# Antibody variants against BolA

The target is the bacterial DNA-binding transcriptional regulator BolA: MSTTAELPTTAALEAVLREKLAPTELEVIDESAAHAGHSGANAAGYGTHFRVRIASPMFDGNPRVARHRLVYDALQVFIAQGLHAIAIEVL

The starting antibody Fv, with VH and VL each numbered sequentially: VH: QVQLVQSGAEVKKPGASVKVSCKASGYTFTLHNVHWVRQAPGQGLEWMGWIFALIRNTNYAQKVQGRVTMTADTSTSTAYMDLRSLRSDDTAVYYCAREMLLIGFDVWGQGTTVTVSS VL: DIVMTQTPLSLSVTPGQPASISCKSSQSLLDIFGVSRLYWYLQKPGQPPQLLIYEVSNRASGVPDRFSGSGSGTDFTLKISRVEAEDVGIYYCMQLNILSTTFGQGTKVEIK

In silico complex, binder last:
């Protein structure tokens, strides 16, 4: 039945970040397998933990906390689809 | 000049379905959530859910889960809300609203009156 | 779900006098960034809601400076420093959450 949502992918996160934040530098890395622990029985262990390395003109004039918030808020649509954690590196 | 224009009023019998449209203009439709909010006569605002057209994901309020489907046609920049198995207490004005990053629901449609009467 | 409780539910105000509306949430609205996603809307008679205040205290574009918001965590307040005839309508607070967004019951403001 429901095909309304897929697990988040790096490509989907990149698409949203490029359109919402217009980054000059962007790398999205799926780190889900590293967080599956030894139970990493999840052979498809993806879509839950991501690293985002990003530079954007929208960060200008904003303190570090506000920059992280912009990234986090842009990706909130993925929380309904299983996104659990984001590590943000502002470049 | 950002606008959301909704389809016209509907009168339905219990058990029927209604599909309300919300046509967006003046912004990039696929990059902003569209929320649906309804208001029964003399009552407050009730959130129904949202759709994000870029990747077609949705989330629905628990009260309407199982009876609602939200869709979008990106070629026409139009969001739709389809509510099934209508009951008299679904009588309301139905609004679509755009969520702008950080700002919230900054633009609302004009509302669509749906009347469900036996 | 987070319950939003507004008080009072109705206000009758002499023109030019201040008005104050309270909104309380059943849980803290503070996120990990120290931000509360708390919003105020005005619905004038016969119109859709319009945004007044976003994220507790920021006025939306075109909103007069007689409107101000304050609060943190669970307790929030909308103030109108001098109520004008055009301010008549129903005021709603809203907490914005991607999984479940909720509104207060509304506060009707009218001129006496």
């Amino acid at each position: 039945m429901s095909t309304t949502a897929e697990l988040p992918t790096t490509a989907a996160l990149e698409a949203v970040l490029r359109e919402k934040l217009a980054p000059t530098e962007l790398e999205v890395i799926d780190e889900s397998a590293a967080h599956a622990g030894h139970s990493g029985a999840n052979a498809a262990g993806y879509g839950t933990h991501f690293r985002v390395r990003i530079a954007s003109p929208m960060f200008d004039g904003n303190p570090r906390v506000a920059r992280h918030r912009l990234v986090y808020d842009a990706l909130q649509v993925f929380i309904a689809q299983g996104l659990h954690a984001i590590a943000i590196e502002v470049l | 000049q950002v606008q959301l224009v909704q389809s016209g009023a509907e009168v339905k019998k219990p058990g029927a379905s209604v599909k309300v449209s919300c046509k967006a203009s003046g912004y990039t439709f696929t990059l902003h959530n569209v929320h649906w909010v309804r208001q029964a006569p003399g009552q407050g605002l009730e959130w129904m859910g949202w759709i994000f057209a870029l990747i077609r994901n949705t989330n629905y309020a628990q009260k309407v889960q199982g009876r609602v489907t939200m869709t979008a046609d990106t070629s026409t920049s139009t969001a739709y809300m389809d509510l099934r198995s209508l009951r008299s207490d679904d009588t309301a004005v139905y609004y679509c609203a755009r969520e702008m990053l950080l700002i919230g629901f900054d633009v609302w449609g004009q509302g669509t009156t749906v009347t469900v009467s036996s | 779900d987070i319950v939003m409780t507004q008080t009072p539910l109705s206000l009758s105000v002499t023109p030019g006098q201040p008005a104050s509306i309270s909104c309380k949430s059943s849980q803290s609205l503070l996120d990990i960034f120290g931000v509360s996603r708390l919003y105020w809307y005005l619905q004038k008679p016969g119109q859709p809601p319009q945004l007044l205040i976003y994220e507790v205290s920021n006025r939306a574009s075109g909103v007069p400076d007689r409107f101000s918001g304050s609060g943190s965590g669970t307790d929030f307040t909308l103030k109108i420093s001098r109520v004008e005839a055009e301010d008549v309508g129903i005021y709603y607070c809203m907490q914005l959450n991607i999984l479940s967004t909720t509104f207060g019951q509304g506060t009707k403001v009218e001129i006496k």

Every structure and binding outcome here comes from prediction, and none from measurement.

1. Problem: VH F52 rests on target V16, K20 and V77, and VH I55 on target F78. Does VH F52A + VH I55Y enhance binding over the starting design, our incumbent? Solution: No, predicted binding is greatly diminished, and no reliable pose emerges. Losing the ring probably uncovers a hydrophobic patch, though the tyrosine may contribute.

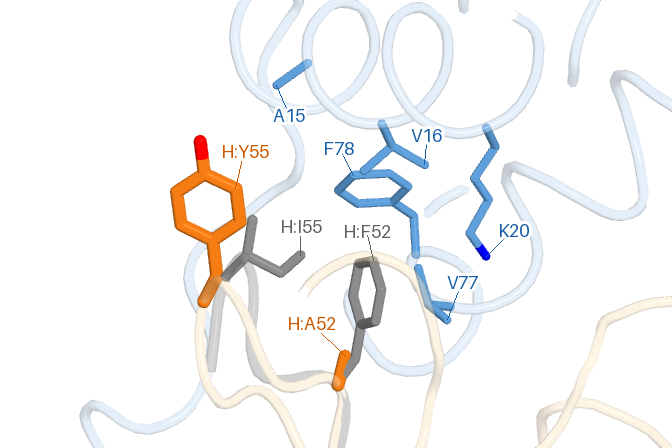
VH F52A + VH I55Y overlaid on the earlier pose, with old side chains gray, new ones orange and target V16, K20, V77 and F78 blue. Here and below, any dashes link polar atoms that lie close in one sampled model; only those that persist from model to model count as bonds in the text.

2. Problem: VH L31 touches target E19, while VH N57 meets target Q81 and hydrogen-bonds to the V77 backbone. Does VH L31Y + VH N57V retain, exceed or fall short of the incumbent's binding? Solution: It is predicted to retain it. Tyrosine still touches E19 and valine Q81, suggesting that the lost hydrogen bond is dispensable.

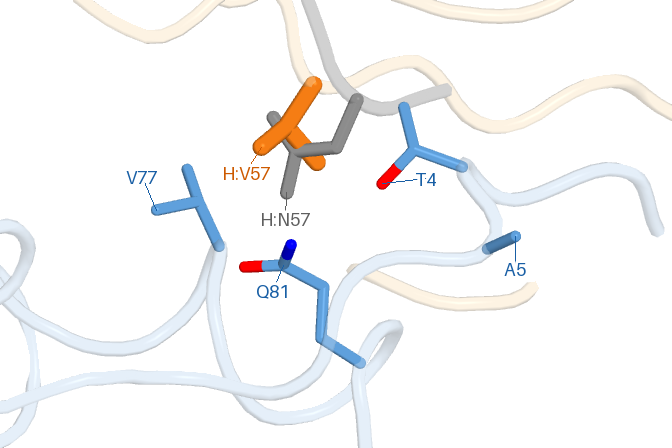
VH N57V beside target V77 and Q81.

3. Problem: VH N33 grazes target V77, and VL R37 forms a salt bridge with target D73. Is VH N33F + VL R37K at least as good as the incumbent? Solution: No, its predicted binding falls short. The pose is uncertain; phenylalanine may be too bulky beside V77.

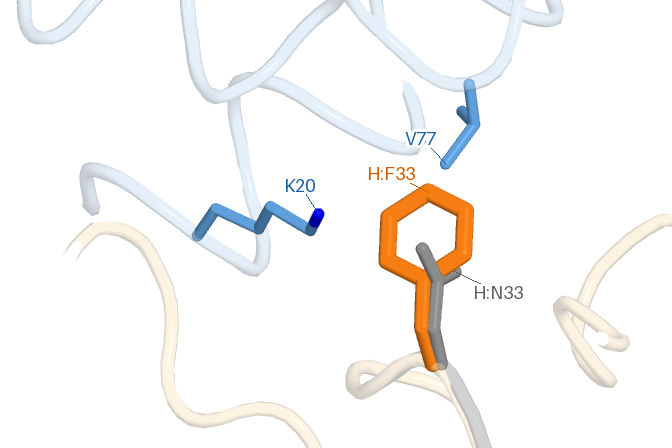
VH N33F overlaid on the earlier pose, near target K20 and V77.

4. Problem: VH N59 contacts target A80, and VL F33 lies against target V65, H68, R69 and Y72. Would you expect VH N59Y + VL F33D to destabilise the complex? Solution: Yes, it is likely much less stable. No dependable pose results, plausibly because a small, charged aspartate cannot replace the ring's broad packing.

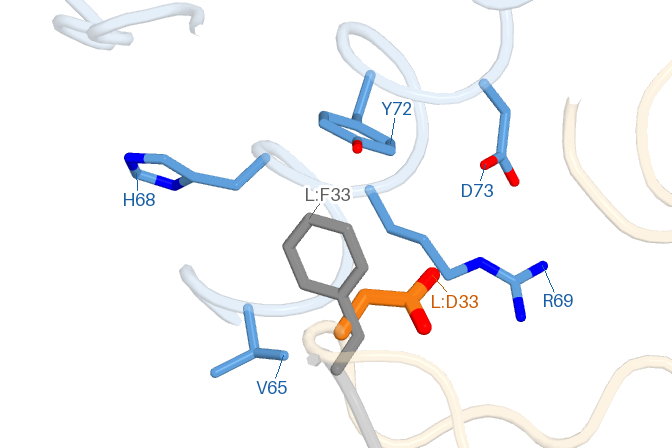
VL F33D overlaid on the earlier pose, facing target V65, H68, R69 and Y72.

5. Problem: VH N57 engages target V77 and Q81, while VH F105 has no lasting target contact. Would VH N57H + VH F105L make binding worse or better? Solution: Better, by prediction, and this variant becomes the incumbent. Histidine only brushes target V77, A80 and Q81, and leucine makes no consistent contact. Elsewhere, VH T28 gains a hydrogen bond to target E19 and VH L31 reaches target A15 and V16, while some CDR-H2 packing is lost. This resettling may explain the gain, which cannot be assigned to either replacement.

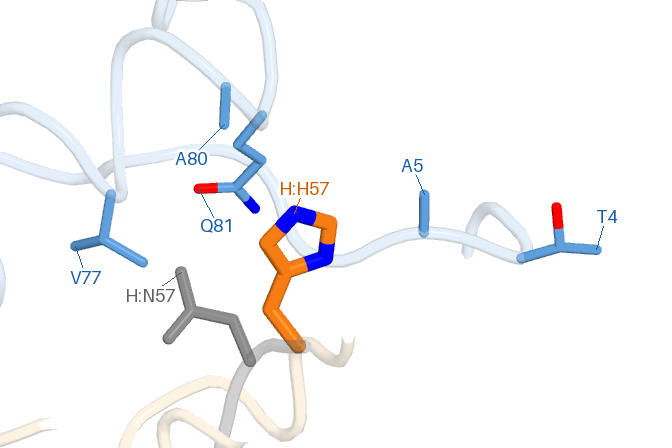
VH N57H beside target V77, A80 and Q81.

6. Problem: VH L101 sits against target K20, D73 and A74, and VL D31 lies near the like-charged D73. Gain, loss or no change from VH L101Q + VL D31E? Solution: A large predicted loss. Glutamine keeps only D73, glutamate finds no steady partner, and VH H32 loses its hydrogen bond to target E19. The leucine's site may need a nonpolar occupant.

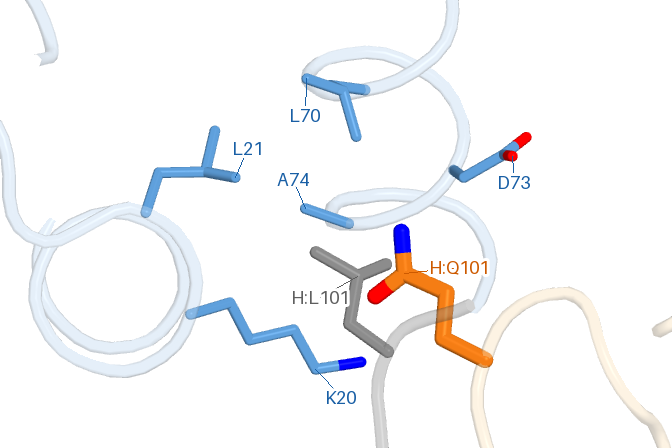
VH L101Q among target K20, D73 and A74.

7. Problem: VH T28 hydrogen-bonds to target E19, and VL F33 leans on target R69 and Y72. Is binding enhanced by VH T28Y + VL F33N? Solution: No, it is sharply diminished in the prediction. The antibody cannot be placed reliably, and losing either the hydrogen bond or the aromatic packing could be responsible.

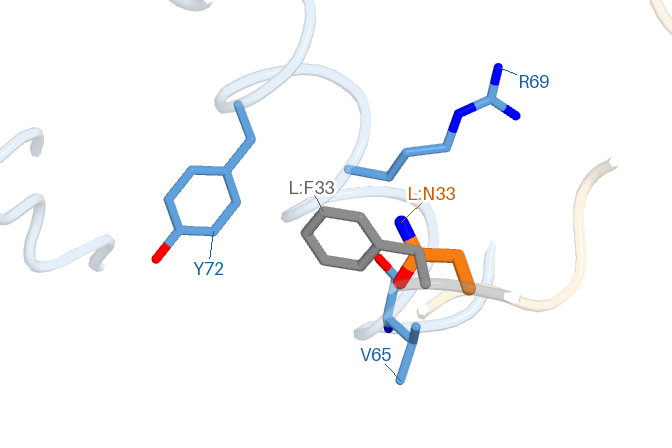
VL F33N near target V65, R69 and Y72.

8. Problem: VH L31 covers target A15, V16 and E19, and VH N33 skims target V77. Does VH L31D + VH N33S retain, exceed or fall short of the incumbent's binding? Solution: It is predicted to fall far short. There is no trustworthy pose, but aspartate would plausibly repel E19 and suit the nonpolar A15 and V16 poorly.

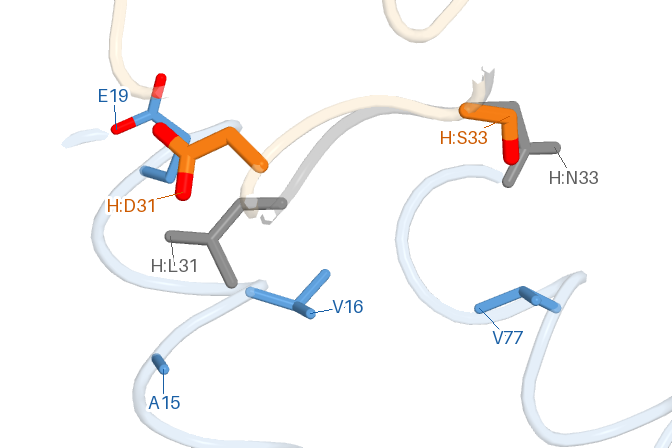
VH L31D + VH N33S overlaid on the earlier pose, with target A15, V16, E19 and V77.

9. Problem: VH H57 brushes target V77, A80 and Q81, while VL R37 pairs with target D73 near the like-charged R69. With the incumbent as the bar, does VH H57L + VL R37K clear it? Solution: Yes, its predicted binding far surpasses it, making this the new incumbent. Leucine settles against target T3, V77 and Q81, lysine keeps the salt bridge without approaching R69, and VL F33 regains target V65. Better packing and less repulsion may both contribute.

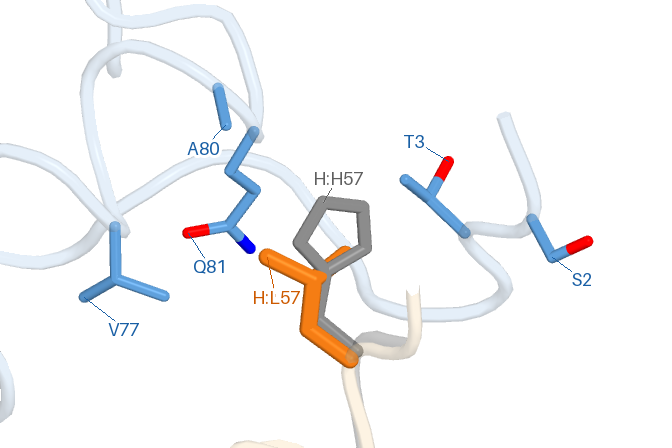
VH H57L beside target T3, V77 and Q81.

10. Problem: VH N33 lightly touches target V77, and VH T58 shares a backbone hydrogen bond with target S2. Would you expect VH N33M + VH T58F to destabilise the complex? Solution: Yes, severe destabilisation is predicted, with no clear pose. A backbone bond needs no particular side chain, so added bulk at either position seems the likelier cause.

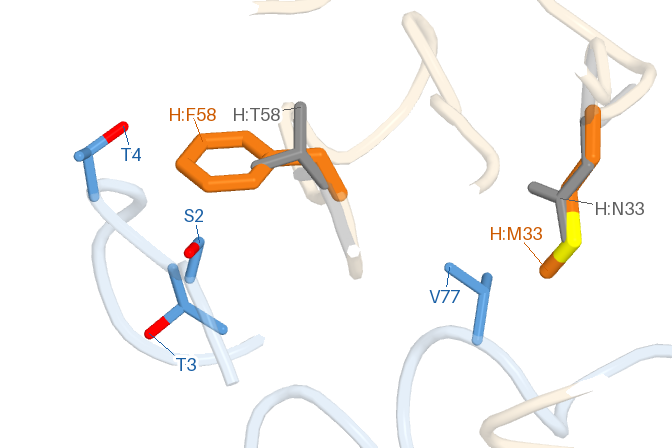
VH N33M + VH T58F overlaid on the earlier pose, near target S2, T3 and V77.

11. Problem: VH L31 lies on target A15, V16 and E19, and VL I98 on target Q76. Would VH L31Y + VL I98M make binding worse or better? Solution: Much worse, as modelled. Tyrosine keeps the same partners and methionine adds target V77, but VH H32, L54 and L57 lose packing on target E19, A12 and T3, respectively. Variant 2 tolerated this tyrosine, so methionine or the changed background may be responsible.

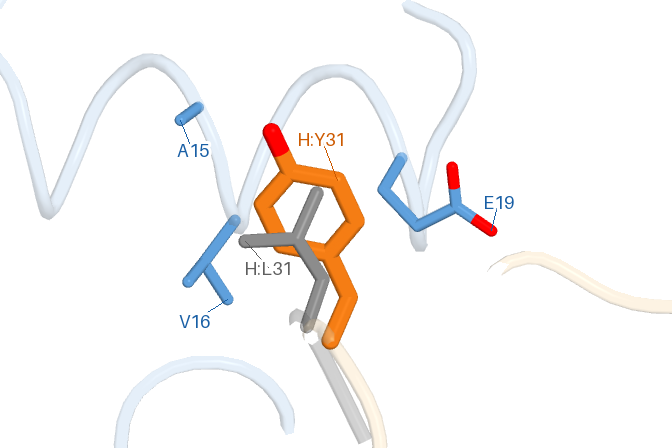
VH L31Y against target A15, V16 and E19.

12. Problem: VH F52 spans target V16, V77 and F78, and VL F33 covers target V65, H68, R69 and Y72. Gain, loss or no change from VH F52E + VL F33Y? Solution: A large computed loss. The pose shifts, glutamate keeps only V77, and tyrosine hydrogen-bonds to H68 but leaves V65. Placing a charge on a hydrophobic patch probably outweighs the new bonds.

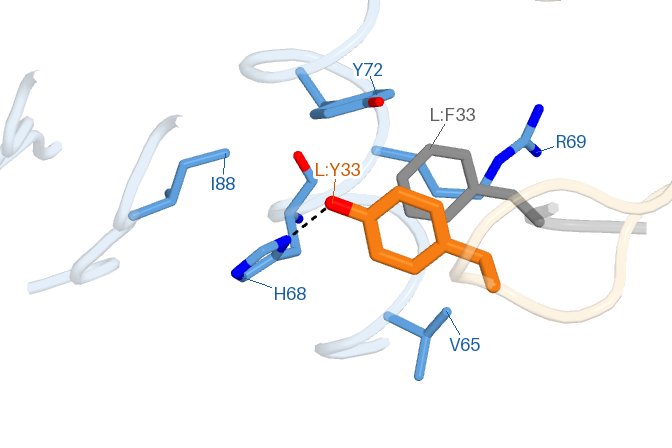
VL F33Y beside target V65, H68, R69 and Y72.

13. Problem: VH L57 contacts target T3, V77 and Q81, and VH L101 contacts target K20, D73 and A74. Is binding enhanced by VH L57Y + VH L101D? Solution: No, predicted binding drops steeply. Tyrosine trades T3 for F78, while aspartate forms a salt bridge with K20 but leaves D73 and A74. As in variant 6, a polar residue seems a poor substitute for VH L101, though neither variant isolates it.

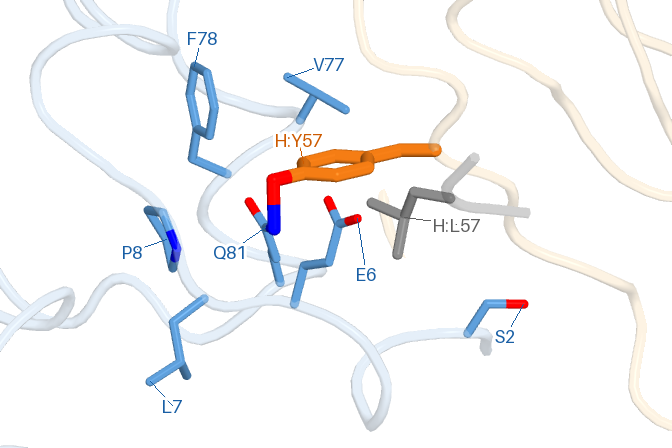
VH L57Y near target V77, F78 and Q81.

14. Problem: VH N33 grazes target V77, and VL F33 rests on target V65, H68, R69 and Y72. Does VH N33I + VL F33D retain, exceed or fall short of the incumbent's binding? Solution: It falls far short in the prediction, without a convincing pose. As in variants 4 and 7, the missing ring is a likely cause.

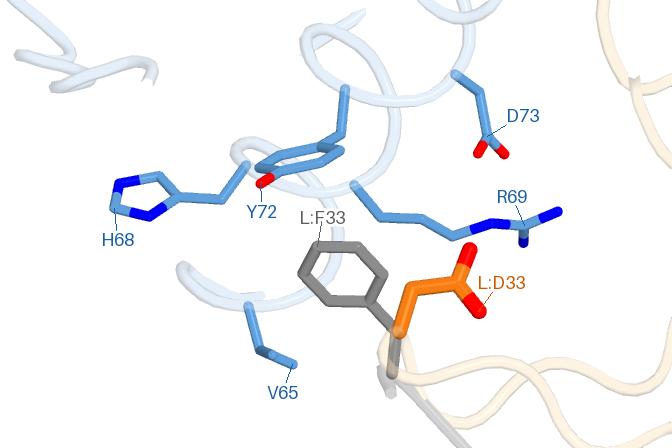
VL F33D overlaid on the earlier pose, beside target V65, H68, R69 and Y72.

15. Problem: VH L102 touches target L70, and VL E55 pairs with target R69 near the like-charged D73. Does VH L102V + VL E55D clear the incumbent's bar? Solution: Yes, predicted binding roughly matches it, though the incumbent stays. Valine scarcely reaches L70, aspartate keeps the salt bridge while avoiding D73, and VH L101 gains target L21. Small losses and gains may cancel.

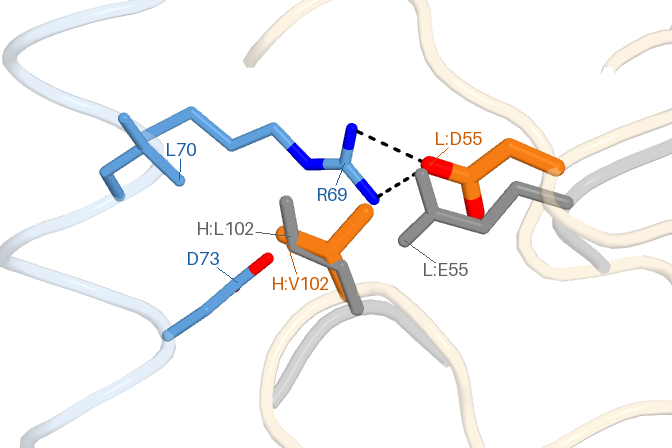
VH L102V + VL E55D with target R69, L70 and D73.

16. Problem: VH W50 presses on target V77, and VH L54 on target A12. Would you expect VH W50I + VH L54M to destabilise the complex? Solution: Yes, it is likely far less stable. The antibody adopts a different pose, with isoleucine grazing target R69 and methionine on target Y72, A85 and I86. The large tryptophan may help hold the original orientation.

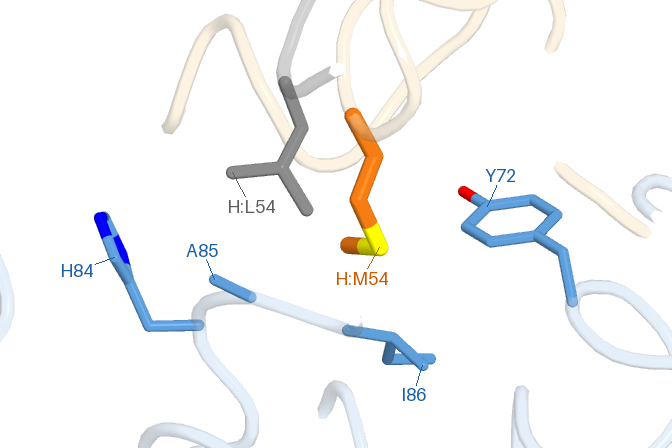
VH L54M near target Y72, A85 and I86, with the old binder overlaid on the new pose.

17. Problem: VH L54 touches target A12, and VL K37 forms a salt bridge with target D73. Would VH L54Y + VL K37A make binding worse or better? Solution: Neither, by prediction, so the incumbent stays. Tyrosine covers target A12 and A15, alanine gives up the bridge, and VL D31 forms one with target R69, which may compensate.

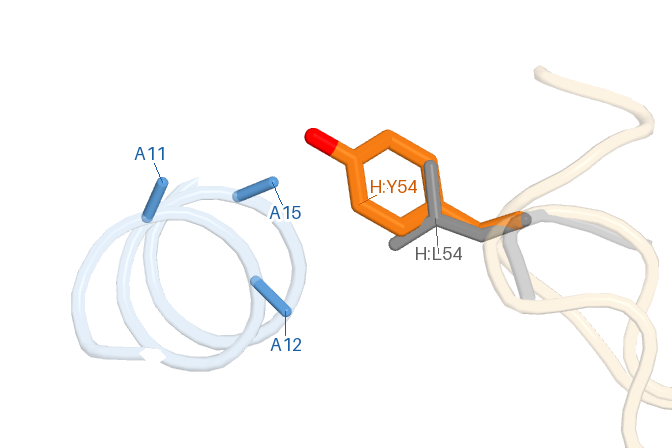
VH L54Y beside target A11, A12 and A15.

The best design is variant 9, which carries VH N57L + VH F105L + VL R37K relative to the start and is predicted to bind far better: VH: QVQLVQSGAEVKKPGASVKVSCKASGYTFTLHNVHWVRQAPGQGLEWMGWIFALIRLTNYAQKVQGRVTMTADTSTSTAYMDLRSLRSDDTAVYYCAREMLLIGLDVWGQGTTVTVSS VL: DIVMTQTPLSLSVTPGQPASISCKSSQSLLDIFGVSKLYWYLQKPGQPPQLLIYEVSNRASGVPDRFSGSGSGTDFTLKISRVEAEDVGIYYCMQLNILSTTFGQGTKVEIK

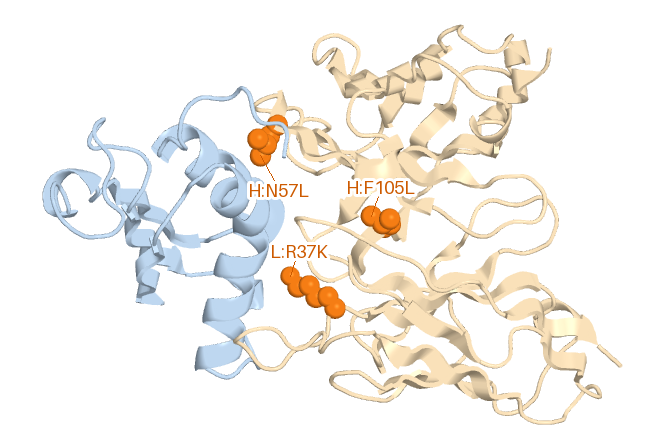
The final complex, with BolA pale blue, the antibody pale orange and side chains that differ from the start as orange spheres.

Against BolA, the predictions favor hydrophobic coverage of its helices. VH W50, F52, I55 and L57 gather around target V77 and F78, VH L31 covers target A15 and V16, and VH L101 lies between target K20 and A74. Aromatic rings appear preferred at VH 50, VH 52 and VL 33, the last facing target H68, R69 and Y72, with leucine at VH 31, 57 and 101. Because the replacements come in pairs, these preferences are inferences.

Polar contacts complete the modelled interface: VH T28 and H32 hydrogen-bond to target E19, VL K37 pairs with target D73, and VL E55 with target R69. There is some latitude here, since variants with a shorter acid at VL 55 or alanine at VL 37 hold their ground.

The predictions disfavor removing those aromatic rings or putting charged or polar residues at VH 31, 52 or 101, even when a new salt bridge results. They also suggest keeping VH N33, since every variant that replaces it fares worse despite its slight contact with the target.